Q: The target is an acylphosphatase from Bacteroidota: METISIIVSGLVQGVYYRQSTKEKALELGISGMVKNLPDGNVHIRATGTADQLEQLVQWCKQGPPHAKVKEVKVENEDMQVFMGFAILRN

The starting minibinder is: SELFLFIAVDILVELVHIIKRNGNDPKAKKELRGIIEVYKKIAIKEGKTDYINDFTDLLVKLSQ

Computed backbone of the complex, before any changes:
Amino acid sequence: METISIIVSGLVQGVYYRQSTKEKALELGISGMVKNLPDGNVHIRATGTADQLEQLVQWCKQGPPHAKVKEVKVENEDMQVFMGFAILRN
Amino acid sequence: SELFLFIAVDILVELVHIIKRNGNDPKAKKELRGIIEVYKKIAIKEGKTDYINDFTDLLVKLSQ
């Protein structure tokens, strides 16, 4: 089990990206969070096995049908435990 | 309060999934779109930007 941070840029807000991420993460057995950033990016923090996380990252490159993903940046983080997968709101 | 918006998003997500699983009935889509737009107006009036984005996302998903 490991934790990663994913920053997704492009036309990724207002296209059902956060909810689609939650649905995909739950399908894969990943816990974590997703939120919209003020700069227009989407931020994901995800905890799972290396295989689960690789599948999530590959999905993030495509996203939901109306997304136009420009870049997916991934960084390793210290291990963190999440309860389920949540959309965070400010 | 934000709690009713939070619950509304989850219910509306499920209703969109139900419509899509059951053949995208145009009447059901039109009715659900109307409901989502009411919640979006509430979120706008209350200045709840993240919930405005939630209901916008749902309108896009429903139109797919």
């Amino acid at each position: 089990m490991e934790t990663i941070s994913i920053i997704v840029s492009g036309l990724v807000q207002g296209v059902y990206y956060r909810q689609s991420t939650k649905e995909k993460a739950l399908e894969l057995g990943i816990s974590g969070m997703v939120k919209n950033l003020p700069d227009g990016n989407v931020h994901i923090r995800a905890t799972g096995t290396a295989d689960q996380l690789e599948q999530l990252v590959q999905w993030c490159k495509q996203g939901p049908p109306h997304a136009k993903v420009k870049e997916v940046k991934v960084e390793n983080e210290d291990m963190q435990v999440f309860m389920g997968f949540a959309i965070l709101r400010n | 309060s934000e709690l009713f918006l939070f619950i509304a998003v989850d219910i509306l997500v499920e209703l969109v999934h139900i419509i899509k699983r059951n053949g995208n009935d145009p009447k059901a889509k039109k009715e659900l779109r109307g409901i989502i737009e009411v919640y979006k107006k509430i979120a706008i009036k209350e200045g709840k930007t993240d919930y405005i984005n939630d209901f916008t996302d749902l309108l896009v998903k429903l139109s797919q």

All structures and effects on binding here are computed predictions, not measurements.

The first round makes Gln64→Glu in the binder's terminal loop, where Gln64 rests against the target's Pro65 and His66. Is this predicted to be an improvement?

A: Yes, an improvement, so it becomes the running best. Glu64 keeps both contacts, and the binder's Val60 now meets the target's Val15. A negative charge may suit the neighborhood of that histidine.

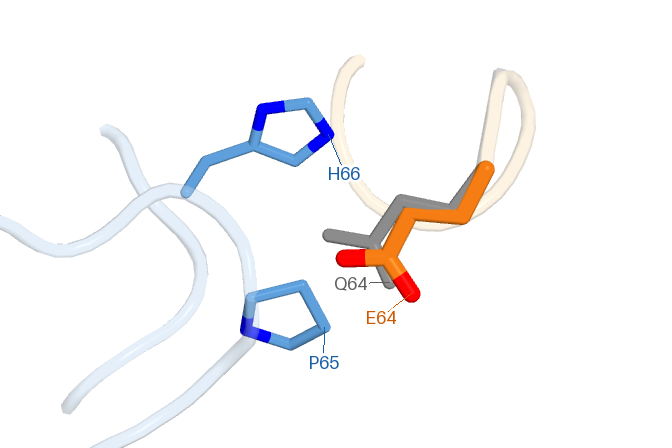
Gln64→Glu beside the target's Pro65 and His66, with the old side chain gray, the new one orange and target residues blue. In every panel, a dashed line is a polar contact in that particular model; the discussion ignores those that don't recur across predictions.

Q: Next come Val13→His in the binder's helix 1 and Lys61→Gln in helix 3. The valine touches the target's Gln19, and the lysine its Tyr16. Should this variant bind worse than the running best?

A: Yes, it is predicted to bind far worse. His13 hydrogen-bonds to the target's Tyr16 and Gln19, and Gln61 still touches that tyrosine. The new bonds may not repay the cost of burying polar groups, but either replacement could be responsible.

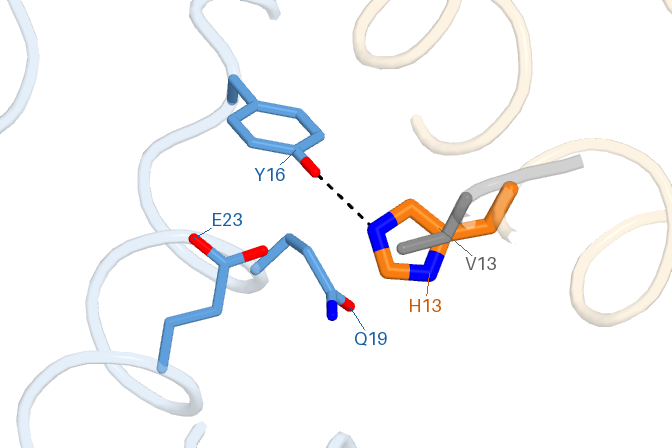
Val13→His with the target's Tyr16, Gln19 and Glu23.

Q: The binder's His17, in helix 1, hydrogen-bonds to the target's Glu23. Does His17→Tyr make the binder less effective?

A: Yes, far less effective in the prediction. Tyr17 finds no stable contact with the target, probably because the longer side chain cannot reproduce histidine's hydrogen-bond geometry.

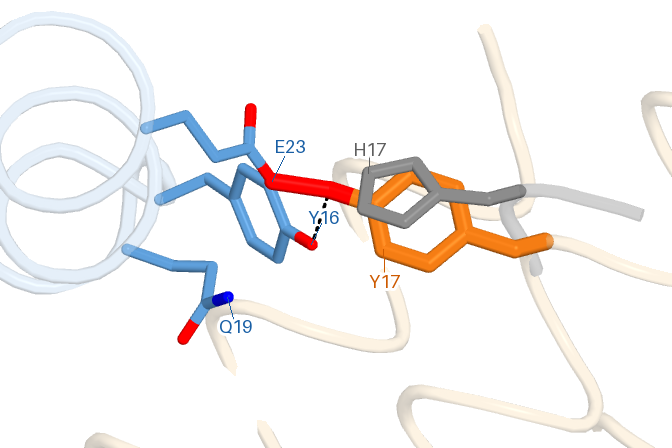
His17→Tyr with the target's Tyr16, Gln19 and Glu23.

Q: Tyr51→Asp and Asp57→Val both change helix 3. Tyr51 lies against the target's Arg89. Asp57 hydrogen-bonds to the backbone of the target's Gly14, Val15 and Tyr16 and forms a salt bridge with its Arg18. Where does this variant land relative to the running best?

A: Far below it, with no reliable binding position predicted. Valine cannot accept those hydrogen bonds, and aspartate lacks tyrosine's broad ring, so both losses may matter.

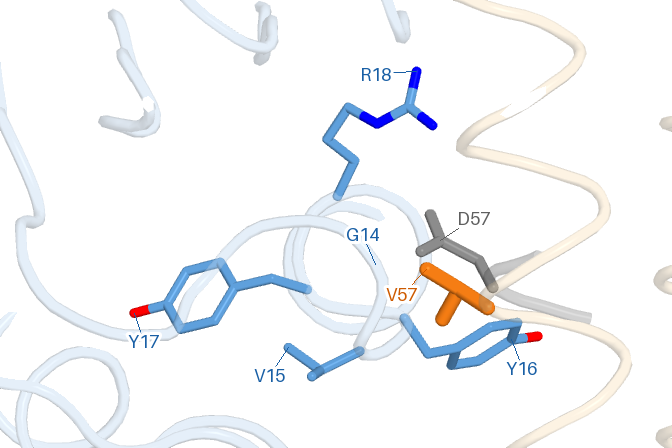
Asp57→Val, overlaid on the earlier design's pose, with the target's Gly14 through Arg18.

Q: His17→Asn and Lys61→Arg replace the binder's partners for the target's Glu23 and Tyr16, respectively. Is the pair an improvement?

A: No, it is a predicted step backward. Arg61 still lies against the tyrosine, but Asn17 only grazes the target's Tyr16 and Glu23. Asparagine may be too short to keep the hydrogen bond, though its effect is not isolated.

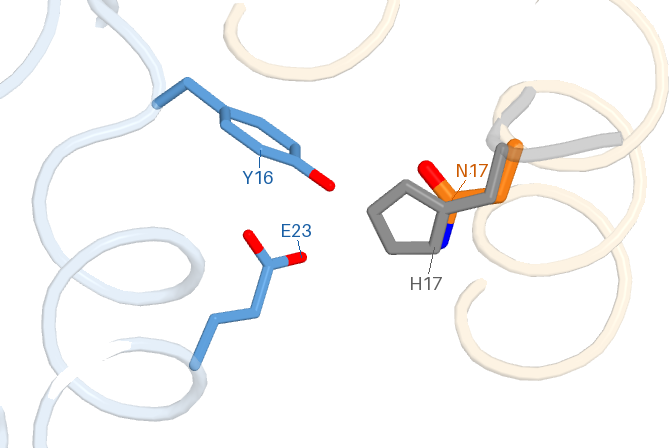
His17→Asn with the target's Tyr16 and Glu23.

Q: Thr49→Lys changes a helix 3 residue with no lasting target contact, while Glu64→Gln restores the original residue beside the target's Pro65 and His66. Should this bind worse?

A: Yes, it is expected to bind worse than the running best. Lys49 gains no partner, and Gln64 touches the same pair. Losing the charge at position 64 is a plausible cause, consistent with the first round, although the lysine may contribute.

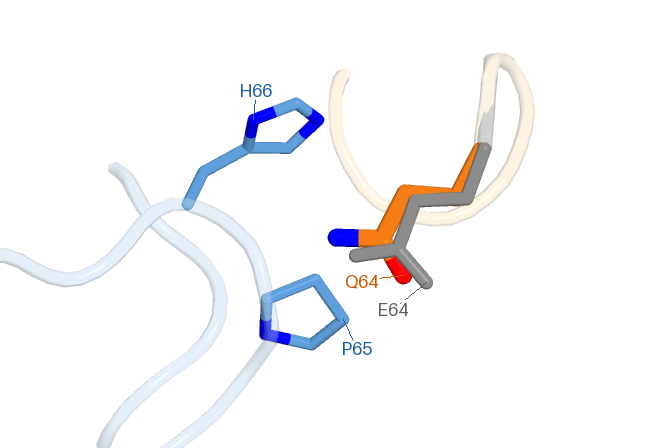
Glu64→Gln with the target's Pro65 and His66.

Q: Tyr51→Ala removes the binder's ring beside the target's Arg89. Does that render the binder less effective?

A: Yes, predicted binding falls sharply. Ala51 has no steady target contact, and the binder's Phe6 now meets the arginine instead. That apparently cannot substitute for tyrosine, whose aromatic face suits arginine's flat, charged group.

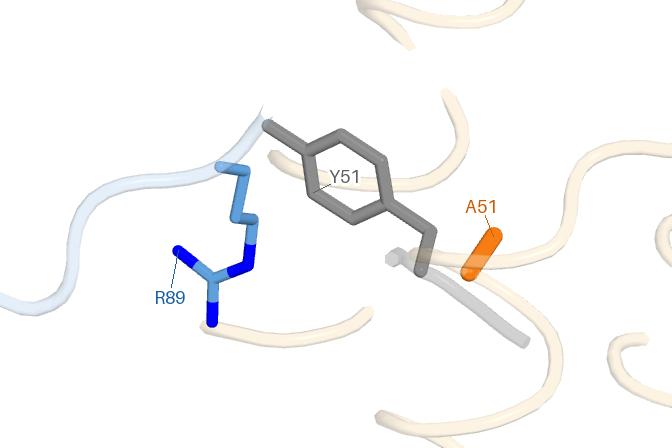
Tyr51→Ala with the target's Arg89.

Q: The binder's Glu2, in helix 1, brushes the target's Asn90, and Asp54, in helix 3, forms salt bridges with the target's Arg18 and Arg89. Where does Glu2→Asn with Asp54→Ser land?

A: Far below the running best, and the prediction cannot place the binder with confidence. Serine cannot form those salt bridges, which seems the likelier cause, but both replacements remove a negative charge.

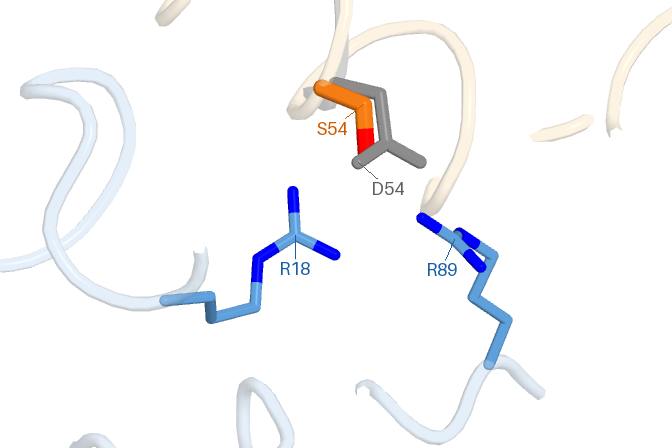
Asp54→Ser, overlaid on the earlier design's pose, with the target's Arg18 and Arg89.

Q: Glu64→Phe puts a ring where the binder's glutamate touches the target's Pro65 and His66. Is it an improvement?

A: No, it is a large predicted step backward. Phe64 keeps only the histidine contact, and the binder's Val60 loses the target's Val15. This end of the binder seems to prefer a polar side chain, especially an acidic one.

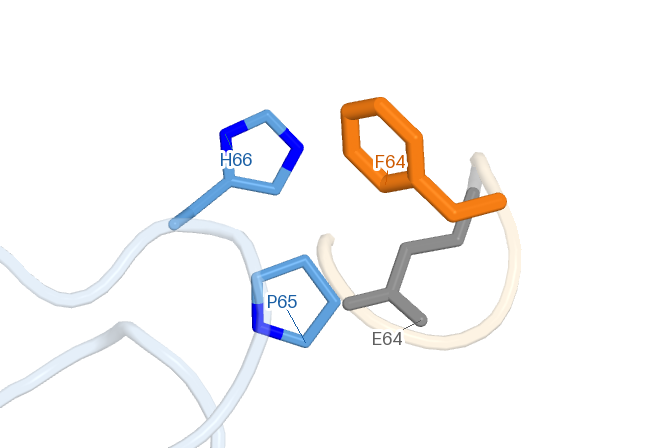
Glu64→Phe with the target's Pro65 and His66.

Q: The binder's Asn53, in helix 3, lightly touches the target's Gln13, Arg18 and Asn36. Should Asn53→Thr bind worse than the running best?

A: No, it is predicted to bind better, and Thr53 joins Glu64 in the running best. It only skims the target's Gly14, Arg18 and Asn36, so the contacts do not explain the gain.

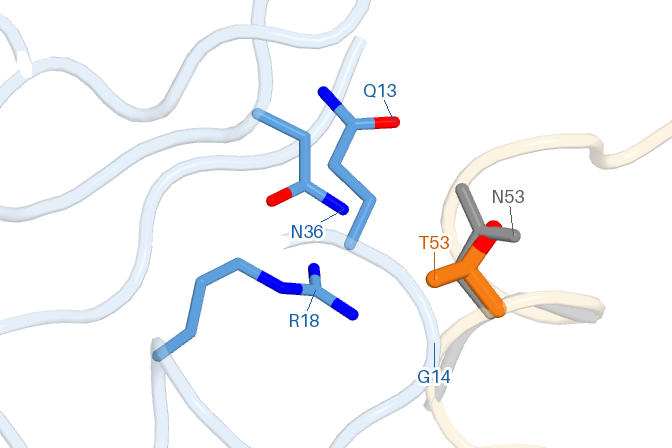
Asn53→Thr with the target's Gln13, Gly14, Arg18 and Asn36.

Q: Tyr51→Glu replaces the binder's ring against the target's Arg89, and Asp57→Phe replaces the acid holding the target's Gly14 to Tyr16 loop and Arg18. Is the binder less effective?

A: Yes, far less by prediction, with no dependable arrangement of the complex. Phenylalanine offers the loop bulk without hydrogen bonds, and glutamate supplies no ring, so either could disrupt the fit.

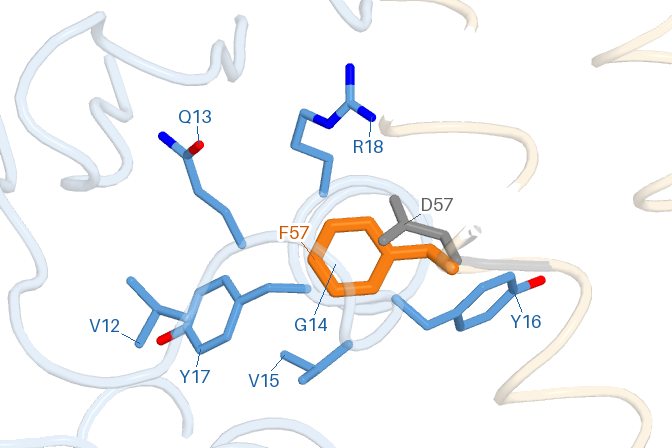
Asp57→Phe, overlaid on the earlier design's pose, with the target's Val12 through Arg18.

Q: Val13→Gln and Lys61→Trp change the binder residues touching the target's Gln19 and Tyr16, respectively. Where does this pair land?

A: Far below the running best in predicted binding. Its placement is too uncertain to read contacts from. Both side chains grow, so crowding is possible, but neither can be singled out.

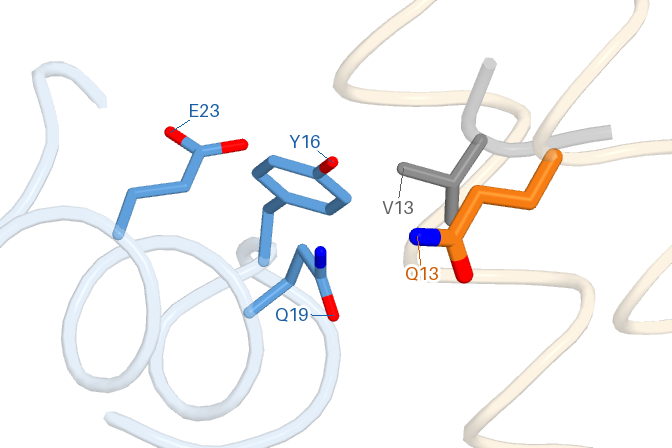
Val13→Gln with the target's Tyr16, Gln19 and Glu23.

Q: Now Thr53→Gln comes with Asp57→Val. The threonine grazes the target's Gly14, Arg18 and Asn36, while the aspartate bonds to the target's loop backbone and Arg18. Is this an improvement?

A: No, it is a large computed step backward, and no clear binding position emerges. As in the earlier Val57 variant, losing the carboxylate is a likely cause, though a second replacement again clouds the comparison.

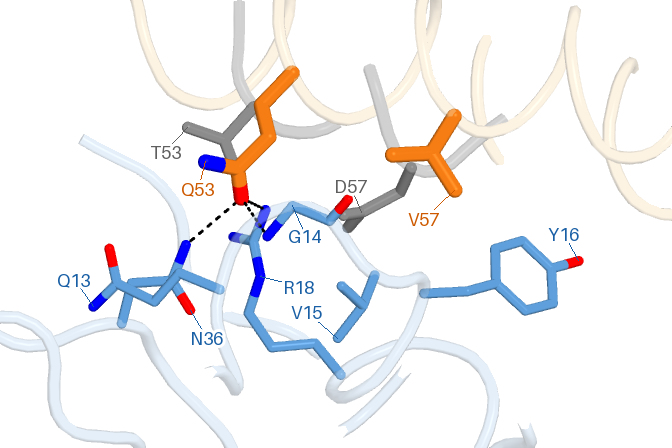
Asp57→Val and Thr53→Gln with the target's Gln13 through Tyr16, Arg18 and Asn36.

Q: Asp57→Asn turns that same loop-binding acid into an amide, and Leu58→Glu changes its helix 3 neighbor, which just reaches the target's Tyr16. Should this bind worse?

A: Yes, far worse in the prediction, which leaves the binder's position unresolved. Asparagine has nearly aspartate's shape, suggesting that the charge matters, but a new acid at position 58 could also be harmful.

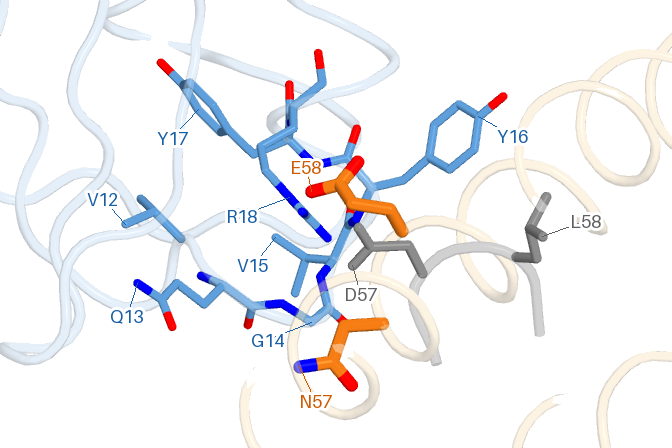
Asp57→Asn and Leu58→Glu, overlaid on the earlier design's pose, with the target's Val12 through Arg18.

Q: Tyr51→Asp now comes alone, at the binder position resting on the target's Arg89. Does it make the binder less effective?

A: Yes, far less effective as modelled, even though Asp51 forms a salt bridge with that arginine. Together with the alanine result, this suggests that the position needs the ring's broad surface more than a complementary charge.

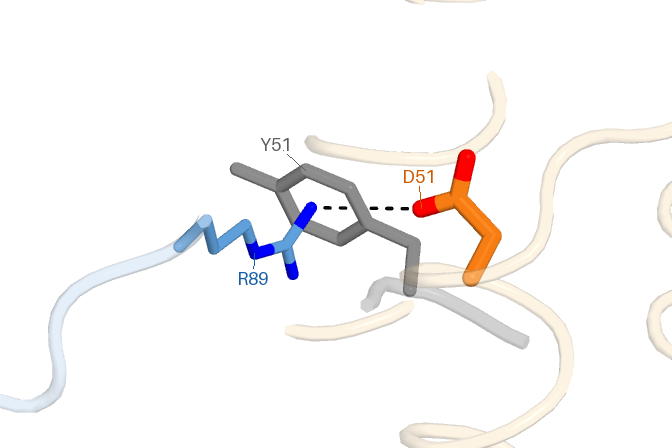
Tyr51→Asp with the target's Arg89.

Q: Asp10→Glu and Val16→Ile each enlarge a helix 1 residue that has no consistent target contact. Where does this variant land?

A: Above the running best in predicted binding, so both replacements are kept. Glu10 forms a salt bridge with the target's Lys22, Ile16 still has no steady partner there, and the binder's Leu58 settles against the target's Tyr16. Glutamate's extra reach may explain the gain, but the credit belongs to the pair.

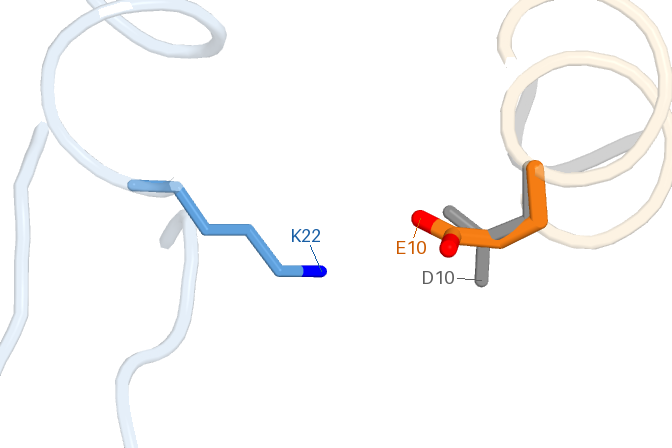
Asp10→Glu with the target's Lys22.

Q: Which design is best overall?

A: The one carrying Asp10→Glu, Val16→Ile, Asn53→Thr and Gln64→Glu. It is predicted to bind far better than the start, with a confidently modelled interface.

Its sequence is: SELFLFIAVEILVELIHIIKRNGNDPKAKKELRGIIEVYKKIAIKEGKTDYITDFTDLLVKLSE

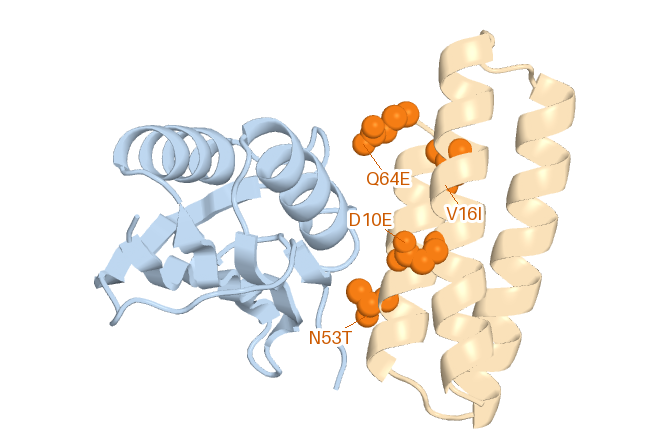
The final complex, with the target pale blue, the binder pale orange and side chains that differ from the start as orange spheres.

Q: What does this target want from a binder?

A: The predictions favor an acidic helix 3, with Asp57 holding the backbone of the target's Gly14 to Tyr16 loop and its Arg18, and Asp54 bridging the target's Arg18 and Arg89. The binder's Asp50 and aromatic Tyr51 also lie against that Arg89. Further along, Leu58 and Lys61 meet the target's Tyr16, Val60 meets its Val15 and His66, and glutamate is the preferred residue tried at position 64. Threonine is favored over asparagine at 53, for unclear reasons.

On helix 1, they favor Glu10 reaching the target's Lys22, a compact Val13 against its Gln19, and His17 bonding to its Glu23.

They disfavor trading the binder's Tyr51 for a small or acidic residue, and placing tyrosine at 17 or phenylalanine at 64. Every variant lacking Val13, Asp54 or Asp57 also fares far worse, though each carries a second replacement. A new hydrogen bond or salt bridge does not guarantee better predicted binding when it displaces a side chain that already fits.